# A nanobody against ribosomal protein bL21

The target is bL21, a protein of the large ribosomal subunit, from Leptospira interrogans serogroup Icterohaemorrhagiae serovar Lai. The site lies mostly on β-strands, with an adjoining loop, and mixes aliphatic, aromatic and polar side chains.

Target sequence: MYAIISVGNRQYKVTQDQEFLTEKTGKNAGESFDAKVLLFAESNNKVHIGQPELKTARVSLKVLEDVKGDKIHGYVYKRRKNYQKAWGHRQQLQKVKVVSLSAV

Starting nanobody (VHH), 120 residues: QWQLVESGGGLVQAGGSLRLSCTASGFPVRGNFVGWYRQTAGNEREWVALIFHDGRPAYADSVKGRFTISRDNAKNTVYLQMNSLKPEDTAVYYCTAMVSMPGGRLDTYWGQGTPVTVSS

Computed backbone of the complex, before any changes:
């Protein structure tokens, strides 16, 4: 059983109790919120796909902590061999946990 | 650079058939979610068909039995065979892919769209 969700204009494939990093959600540590669900796959291979959002499914996330990400070097991925040391800002991220997934 | 290119759209009479193609560059169609959405003017994009990362197809109820999605990994291409077309199938058809990235993230790509017009 898994879902595809959208948080902060990014998409994630998630399962129950999974922890992952996302951009700031506007919630404080300890708070929970529902994610926009795009696709929900049940354990019996039944799949629900949104048009574009699947409003009958619920995926609840809990904010665990604020985290600073690694420096962002998107330009570096194009010119990896020519990387020079650069000062960039760390992303402001939050660690979240999938606390429930429901198809209905 | 990563992209999807659709082809095969056009004008067709009701009851006719079209085959859409979507060729991916920069990432494989195998192992990723690849599929089709469609959009009429003034409306949200609606899901049509999807091939899952494991190759299993799924279809919207409105197209089941009429449309068949398939994948050719060697050509890095996904096809949508559209049979028994109806005027309500008239739309711009967009190919989309959701590509697995580290940390559970999916990167989503869209093609430019291929218009399909079904005349009565």

Residues are numbered sequentially along each chain, not by an antibody scheme. All structures and outcomes are computed rather than measured, each effect coming from a comparison of predicted interfaces.

In the starting model, the binder's CDR3 forms backbone hydrogen bonds with target Gln11 and Lys13. Phe33 in CDR1 rests on target Tyr2 and Ile4, while CDR2 and framework Trp47 meet the region around target Ile49. Each step modifies the parent sequence, meaning the best design so far.

## CDR2 and the aliphatic patch

Step 1. The p.Phe52His change seems to hurt predicted binding. The binder's Phe52 lies against target Leu39, Val47 and Ile49, whereas the histidine variant cannot be placed reliably. A polar imidazole is plausibly a poor partner for this hydrocarbon surface.

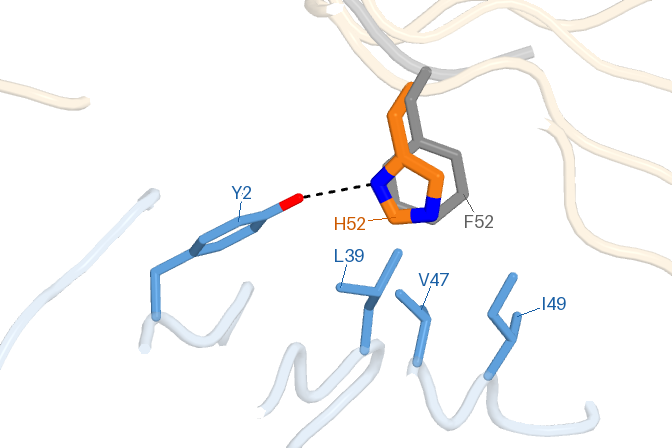
The p.Phe52His substitution, with the old side chain gray, the new one orange, and target Tyr2, Leu39, Val47 and Ile49 blue. Throughout, dashed lines are the polar contacts of just the one model drawn; the discussion ignores those that don't recur across predictions.

Step 2. Modeled next is p.Phe52Val, and it appears to enhance binding. Valine keeps only the contact with target Val47, but other binder residues gain: Phe33 reaches target Lys13, His53 hydrogen-bonds to target Tyr2, and Arg56 bonds to the backbone of target Glu42. A smaller side chain that remains nonpolar may let its neighbors settle closer. This variant becomes the parent sequence.

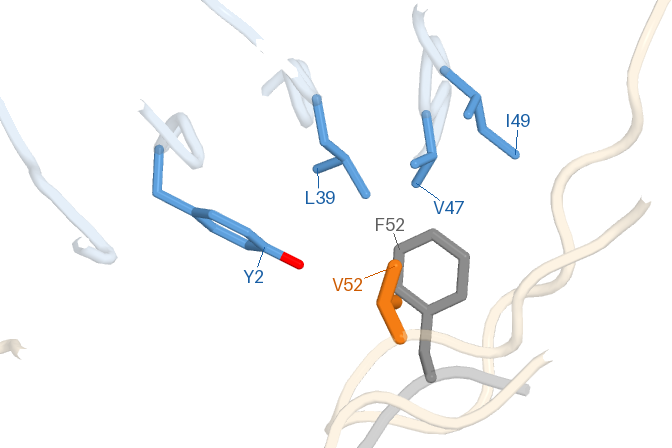
The p.Phe52Val substitution beside target Tyr2, Leu39, Val47 and Ile49.

## The CDR3 flanks and the CDR2 turn

Step 3. Bearing p.Met98Leu, the binder is predicted to bind with about the same strength. Met98 in CDR3 sits against target Ile4, which leucine only grazes, so some loosening here seems tolerable. Methionine stays.

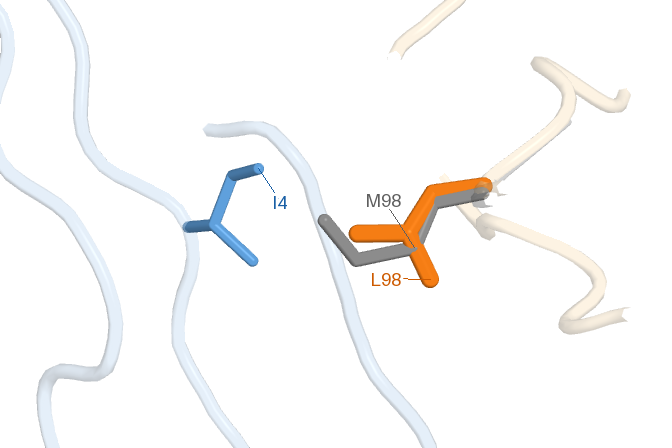
The p.Met98Leu substitution beside target Ile4.

Step 4. The p.Tyr109Met variant and the parent sequence are expected to bind about equally. Neither side chain at this CDR3 position has a lasting contact with the target, and tyrosine is retained.

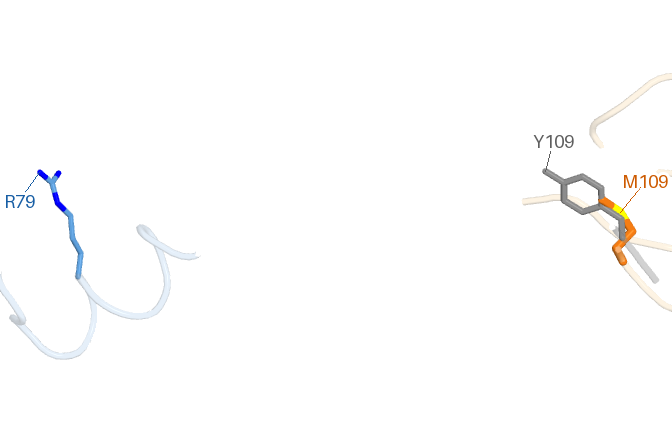
The p.Tyr109Met substitution, shown with target Arg79.

Step 5. Together, p.Arg56Gly and p.Gly103Ile seem to hurt predicted binding severely. In the parent sequence, Arg56 hydrogen-bonds to the backbone of target Glu42 and Asn45 and leans on target Asn45 and Val47, while Gly103 brushes target Tyr12 and Phe20. The variant has no dependable placement and is dropped. Lost arginine contacts or crowding in CDR3 could be responsible.

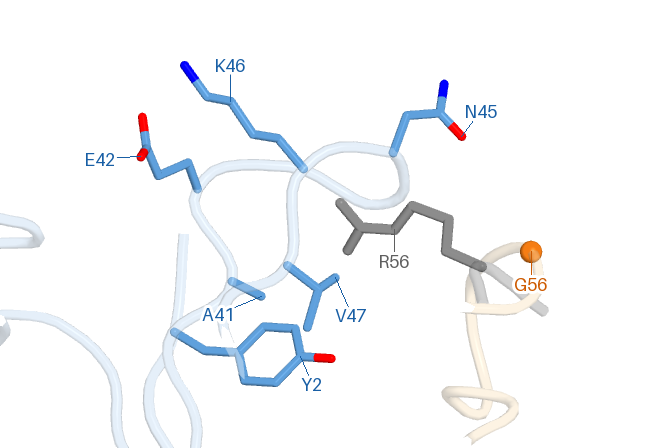
The p.Arg56Gly substitution near target Glu42, Asn45 and Val47.

Step 6. When p.Arg56Gln is modeled, binding appears largely unaffected. Glutamine still touches target Asn45 and bonds to its backbone, but gives up target Glu42 and Val47, and binder Ala58 loses target Ile49. Arginine's charge and reach therefore seem dispensable, although the parent sequence is kept.

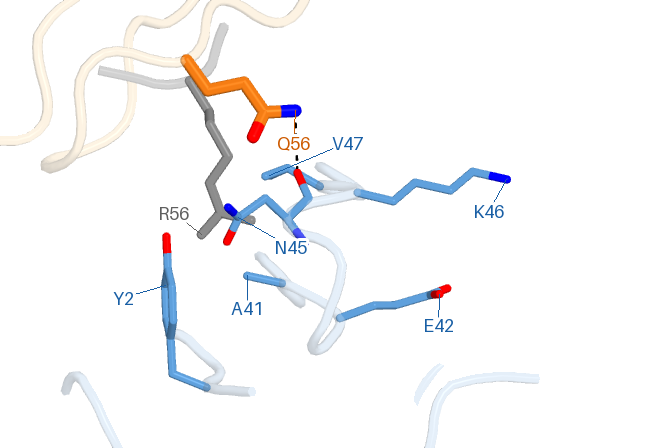
The p.Arg56Gln substitution near target Glu42, Asn45 and Val47.

Step 7. Carrying p.His53Asp and p.Thr108Tyr, the binder has essentially unchanged predicted affinity. Its His53 hydrogen-bonds to target Tyr2 and Lys13; aspartate keeps the bond to Tyr2, loses the packing against it, and forms a salt bridge with Lys13. At binder position 108, a hydrogen bond to target Gln11 gives way to packing. These exchanges may each be neutral or may cancel, and neither is carried forward.

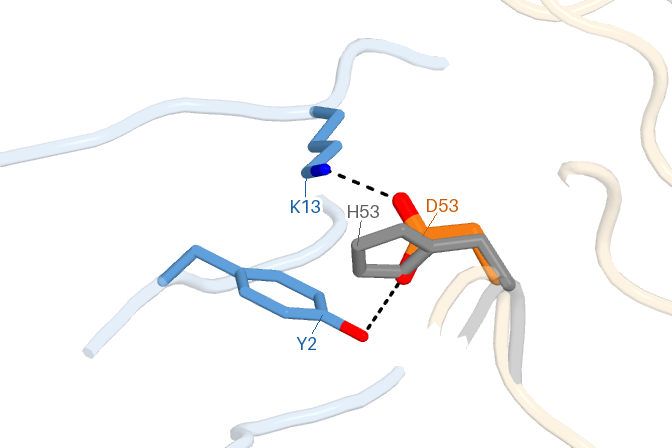
The p.His53Asp substitution beside target Tyr2 and Lys13.

## The CDR3 backbone pairing and the CDR2 flanks

Step 8. Set against the parent sequence, the variant with p.Leu50His and p.Leu106Trp is predicted to bind far more weakly. Binder Leu50 touches target Ile49. Binder Leu106 nestles among target Ile4, Gln11, Tyr12 and Lys13, with a backbone hydrogen bond to Gln11. No convincing complex emerges for the variant, which is set aside. Polarity at 50, bulk at 106, or both may be at fault.

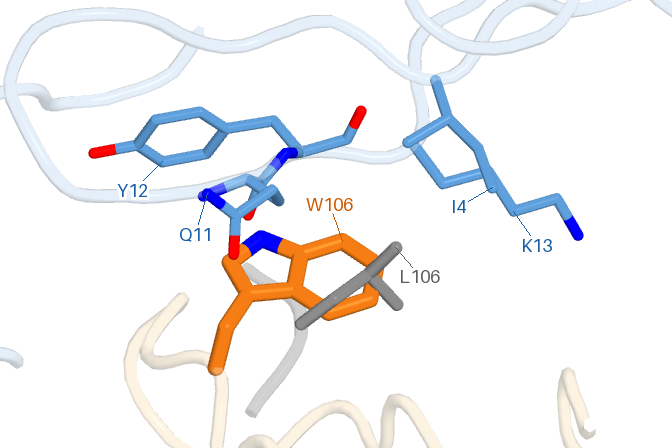
The p.Leu106Trp substitution, laid onto the parent's pose, with target Ile4, Gln11, Tyr12 and Lys13.

Step 9. The combination of p.Arg105Gly and p.Leu106Val seems to do great harm to modeled binding. Binder Arg105 lies against target Arg10 and Tyr12. Glycine would remove the repulsion between the arginines, but also that packing, and valine shortens the side chain next door. The variant's position is too uncertain to separate these effects, and both substitutions are discarded.

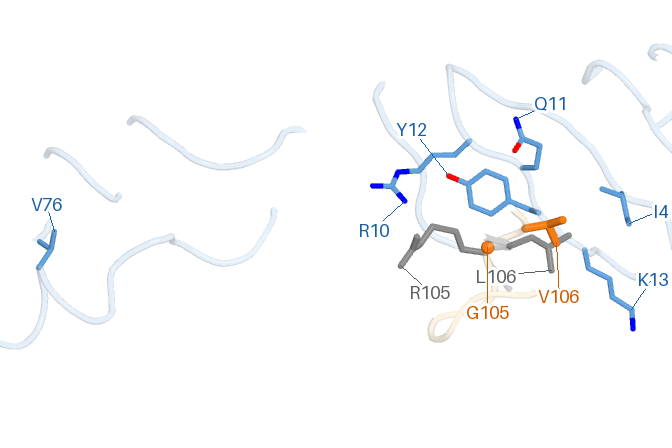
The p.Arg105Gly and p.Leu106Val substitutions with target Ile4, Arg10, Gln11, Tyr12 and Lys13.

Step 10. Here the model carries p.Tyr59Ala, which appears to leave binding as it was. This CDR2 tyrosine has no persistent target contact, and alanine merely skims target Ile49. The parent sequence stands.

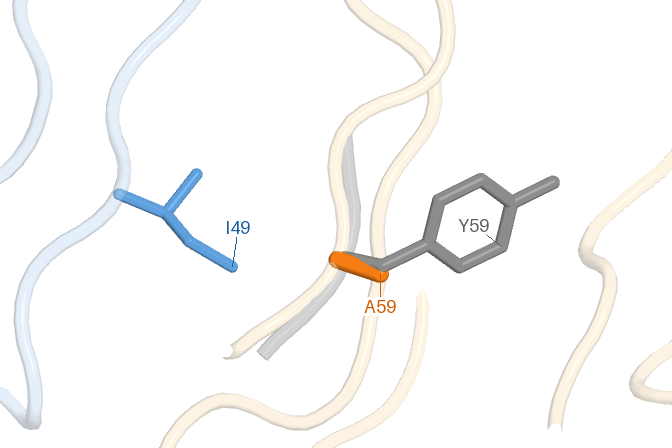
The p.Tyr59Ala substitution near target Ile49.

Step 11. With p.Gly104Pro, the binder is predicted to bind more strongly. Glycine offers only a backbone hydrogen bond to target Lys13. Proline preserves it and lays its ring against target Tyr12 and Phe20. Aromatic side chains are good partners for proline, which may also stiffen CDR3 in a suitable shape. The substitution joins the parent sequence.

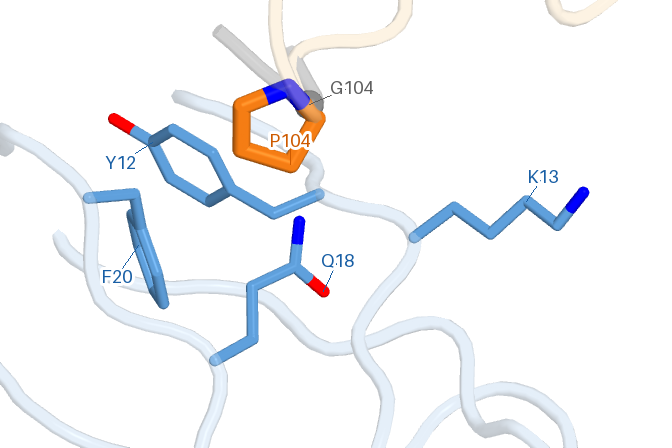
The p.Gly104Pro substitution with target Tyr12, Lys13, Gln18 and Phe20.

Step 12. Compared with this parent sequence, the variant with p.Leu50Val and p.Arg56His is expected to bind more tightly. Valine exchanges leucine's packing against target Ile49 for light contact with target Leu39 and Ile49. Histidine rests on target Asn45, as arginine does in the current parent, and binder Leu106 regains contact with target Tyr12. These small shifts do not clearly explain the gain or assign it to either substitution. Both are carried forward.

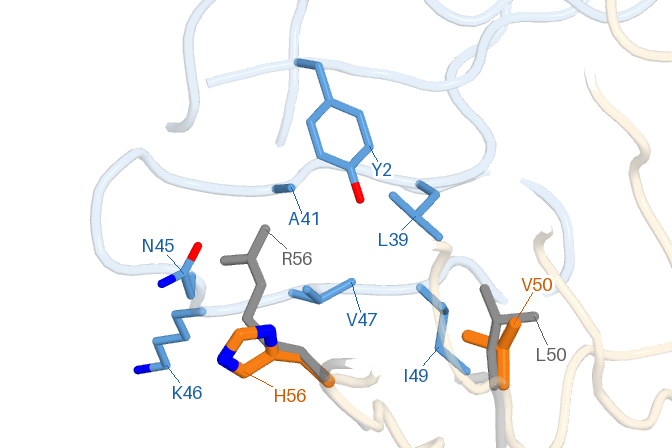
The p.Leu50Val and p.Arg56His substitutions with target Leu39, Asn45, Val47 and Ile49.

## Around target Ile4

Step 13. The paired changes p.Val52Phe and p.Leu106Asn seem to hurt predicted binding badly. The parent's Val52 contacts target Val47 and its Leu106 covers target Ile4 and nearby residues, but the variant cannot be positioned with confidence and is not kept. Phenylalanine already ranks below valine at 52, and a polar amide at 106 plausibly adds its own penalty.

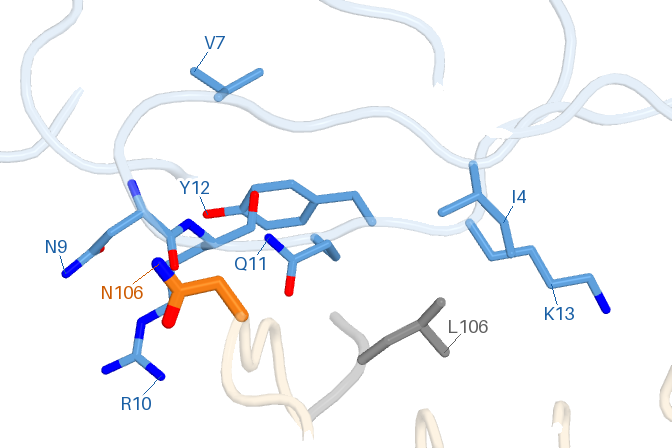
The p.Leu106Asn substitution, laid onto the parent's pose, with target Ile4, Gln11, Tyr12 and Lys13.

Step 14. Modeled alone, p.Leu106Val appears to impair binding greatly. Valine keeps the backbone bond to target Gln11 and still touches Gln11 and Lys13, but misses target Ile4 and Tyr12. The binder shifts, and its Phe33 loses target Tyr2, Ile4 and Lys13. Leucine's reach thus seems to support the seating of CDR1 as well as CDR3, and leucine stays.

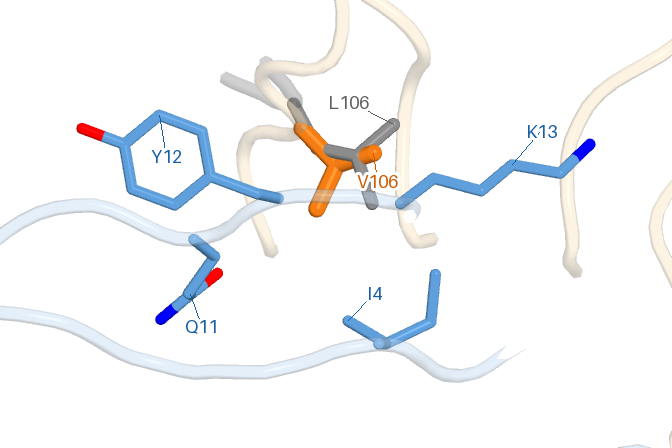
The p.Leu106Val substitution with target Ile4, Gln11, Tyr12 and Lys13.

Step 15. Bearing p.Met98Ile, the binder is predicted to bind far less strongly. Methionine contacts target Ile4, whereas isoleucine yields no reliable complex. Since leucine is tolerated in step 3, the likely difficulty is isoleucine's branch next to the backbone. Methionine is retained.

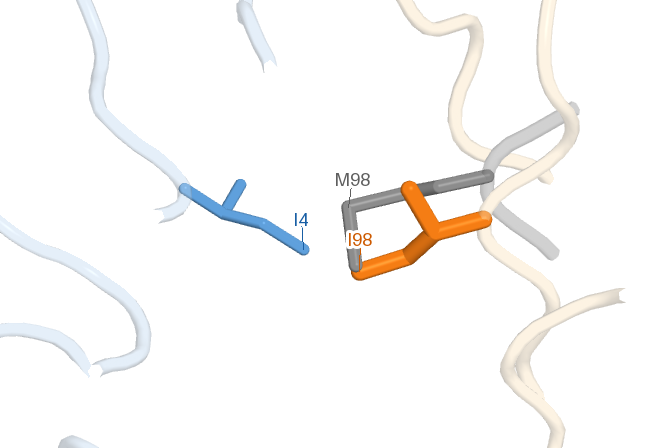
The p.Met98Ile substitution beside target Ile4.

## The CDR2 surface

Step 16. The p.Tyr59Gly variant and the parent sequence are computed to bind about equally. Both residues only brush target Ile49, which suggests, as with alanine, that the ring contributes little. The substitution is not adopted.

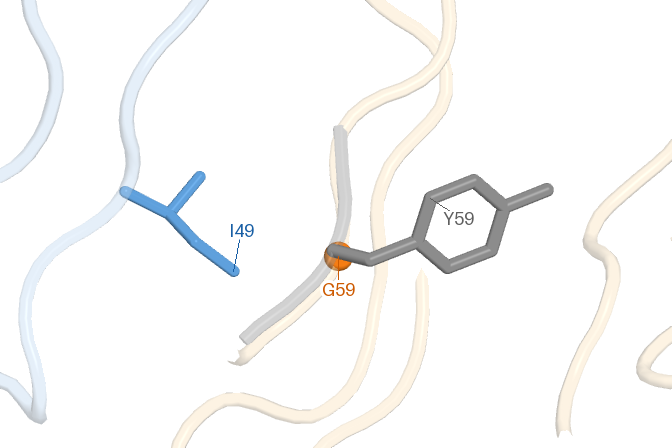
The p.Tyr59Gly substitution near target Ile49.

Step 17. On its own, p.His53Asp seems to make little difference to predicted binding. Histidine's packing against target Tyr2 is replaced by a salt bridge with target Lys13. The lost packing and the cost of desolvating the charges may offset their attraction. Histidine stays.

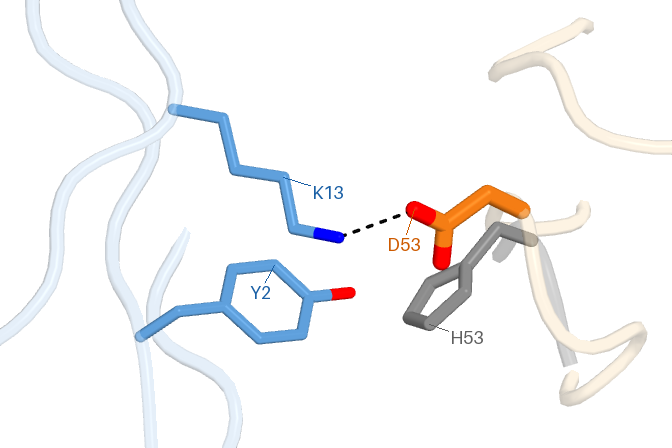
The p.His53Asp substitution with target Tyr2 and Lys13.

## The whole interface

The best design of the series carries p.Leu50Val, p.Phe52Val, p.Arg56His and p.Gly104Pro. Its interface is confidently modeled, and its predicted binding ranks far above that of the start.

Final sequence: QWQLVESGGGLVQAGGSLRLSCTASGFPVRGNFVGWYRQTAGNEREWVAVIVHDGHPAYADSVKGRFTISRDNAKNTVYLQMNSLKPEDTAVYYCTAMVSMPGPRLDTYWGQGTPVTVSS

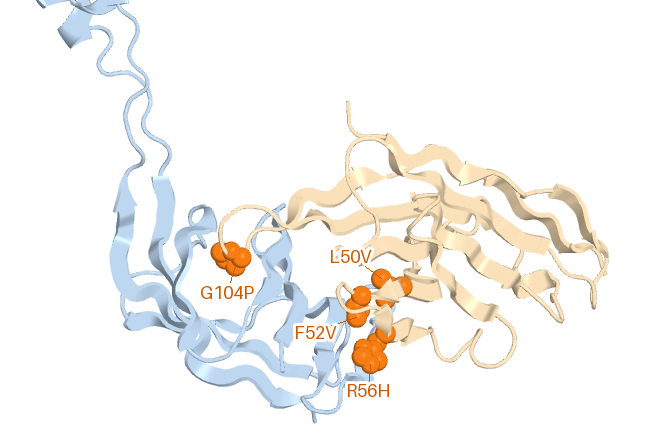
The final complex, with the target pale blue, the binder pale orange, and side chains that differ from the start as orange spheres.

The predictions favor a CDR3 that pairs its backbone with target Gln11 and Lys13 and surrounds those bonds with well-fitted nonpolar side chains. On the binder, this means leucine at 106 to reach target Ile4 and Tyr12, proline at 104 against target Tyr12 and Phe20, and methionine or leucine at 98. Binder Phe33 and Trp47, never varied, supply aromatic packing against target Tyr2, Ile4, Leu39 and Ile49.

In CDR2, the models prefer small, nonpolar valine at 52 against target Val47, and Val50 with His56 as a pair. Binder positions 53, 59 and 109 tolerate the replacements tried, and a salt bridge to target Lys13 brings no clear gain.

The predictions disfavor histidine or phenylalanine at 52, isoleucine at 98 and valine at 106. His50, Gly56, Ile103, Gly105, Trp106 and Asn106 in the binder also warrant caution, though each appears only alongside another substitution. Around target Ile4, hydrophobicity alone seems insufficient, and the side chain's length and branching must also fit.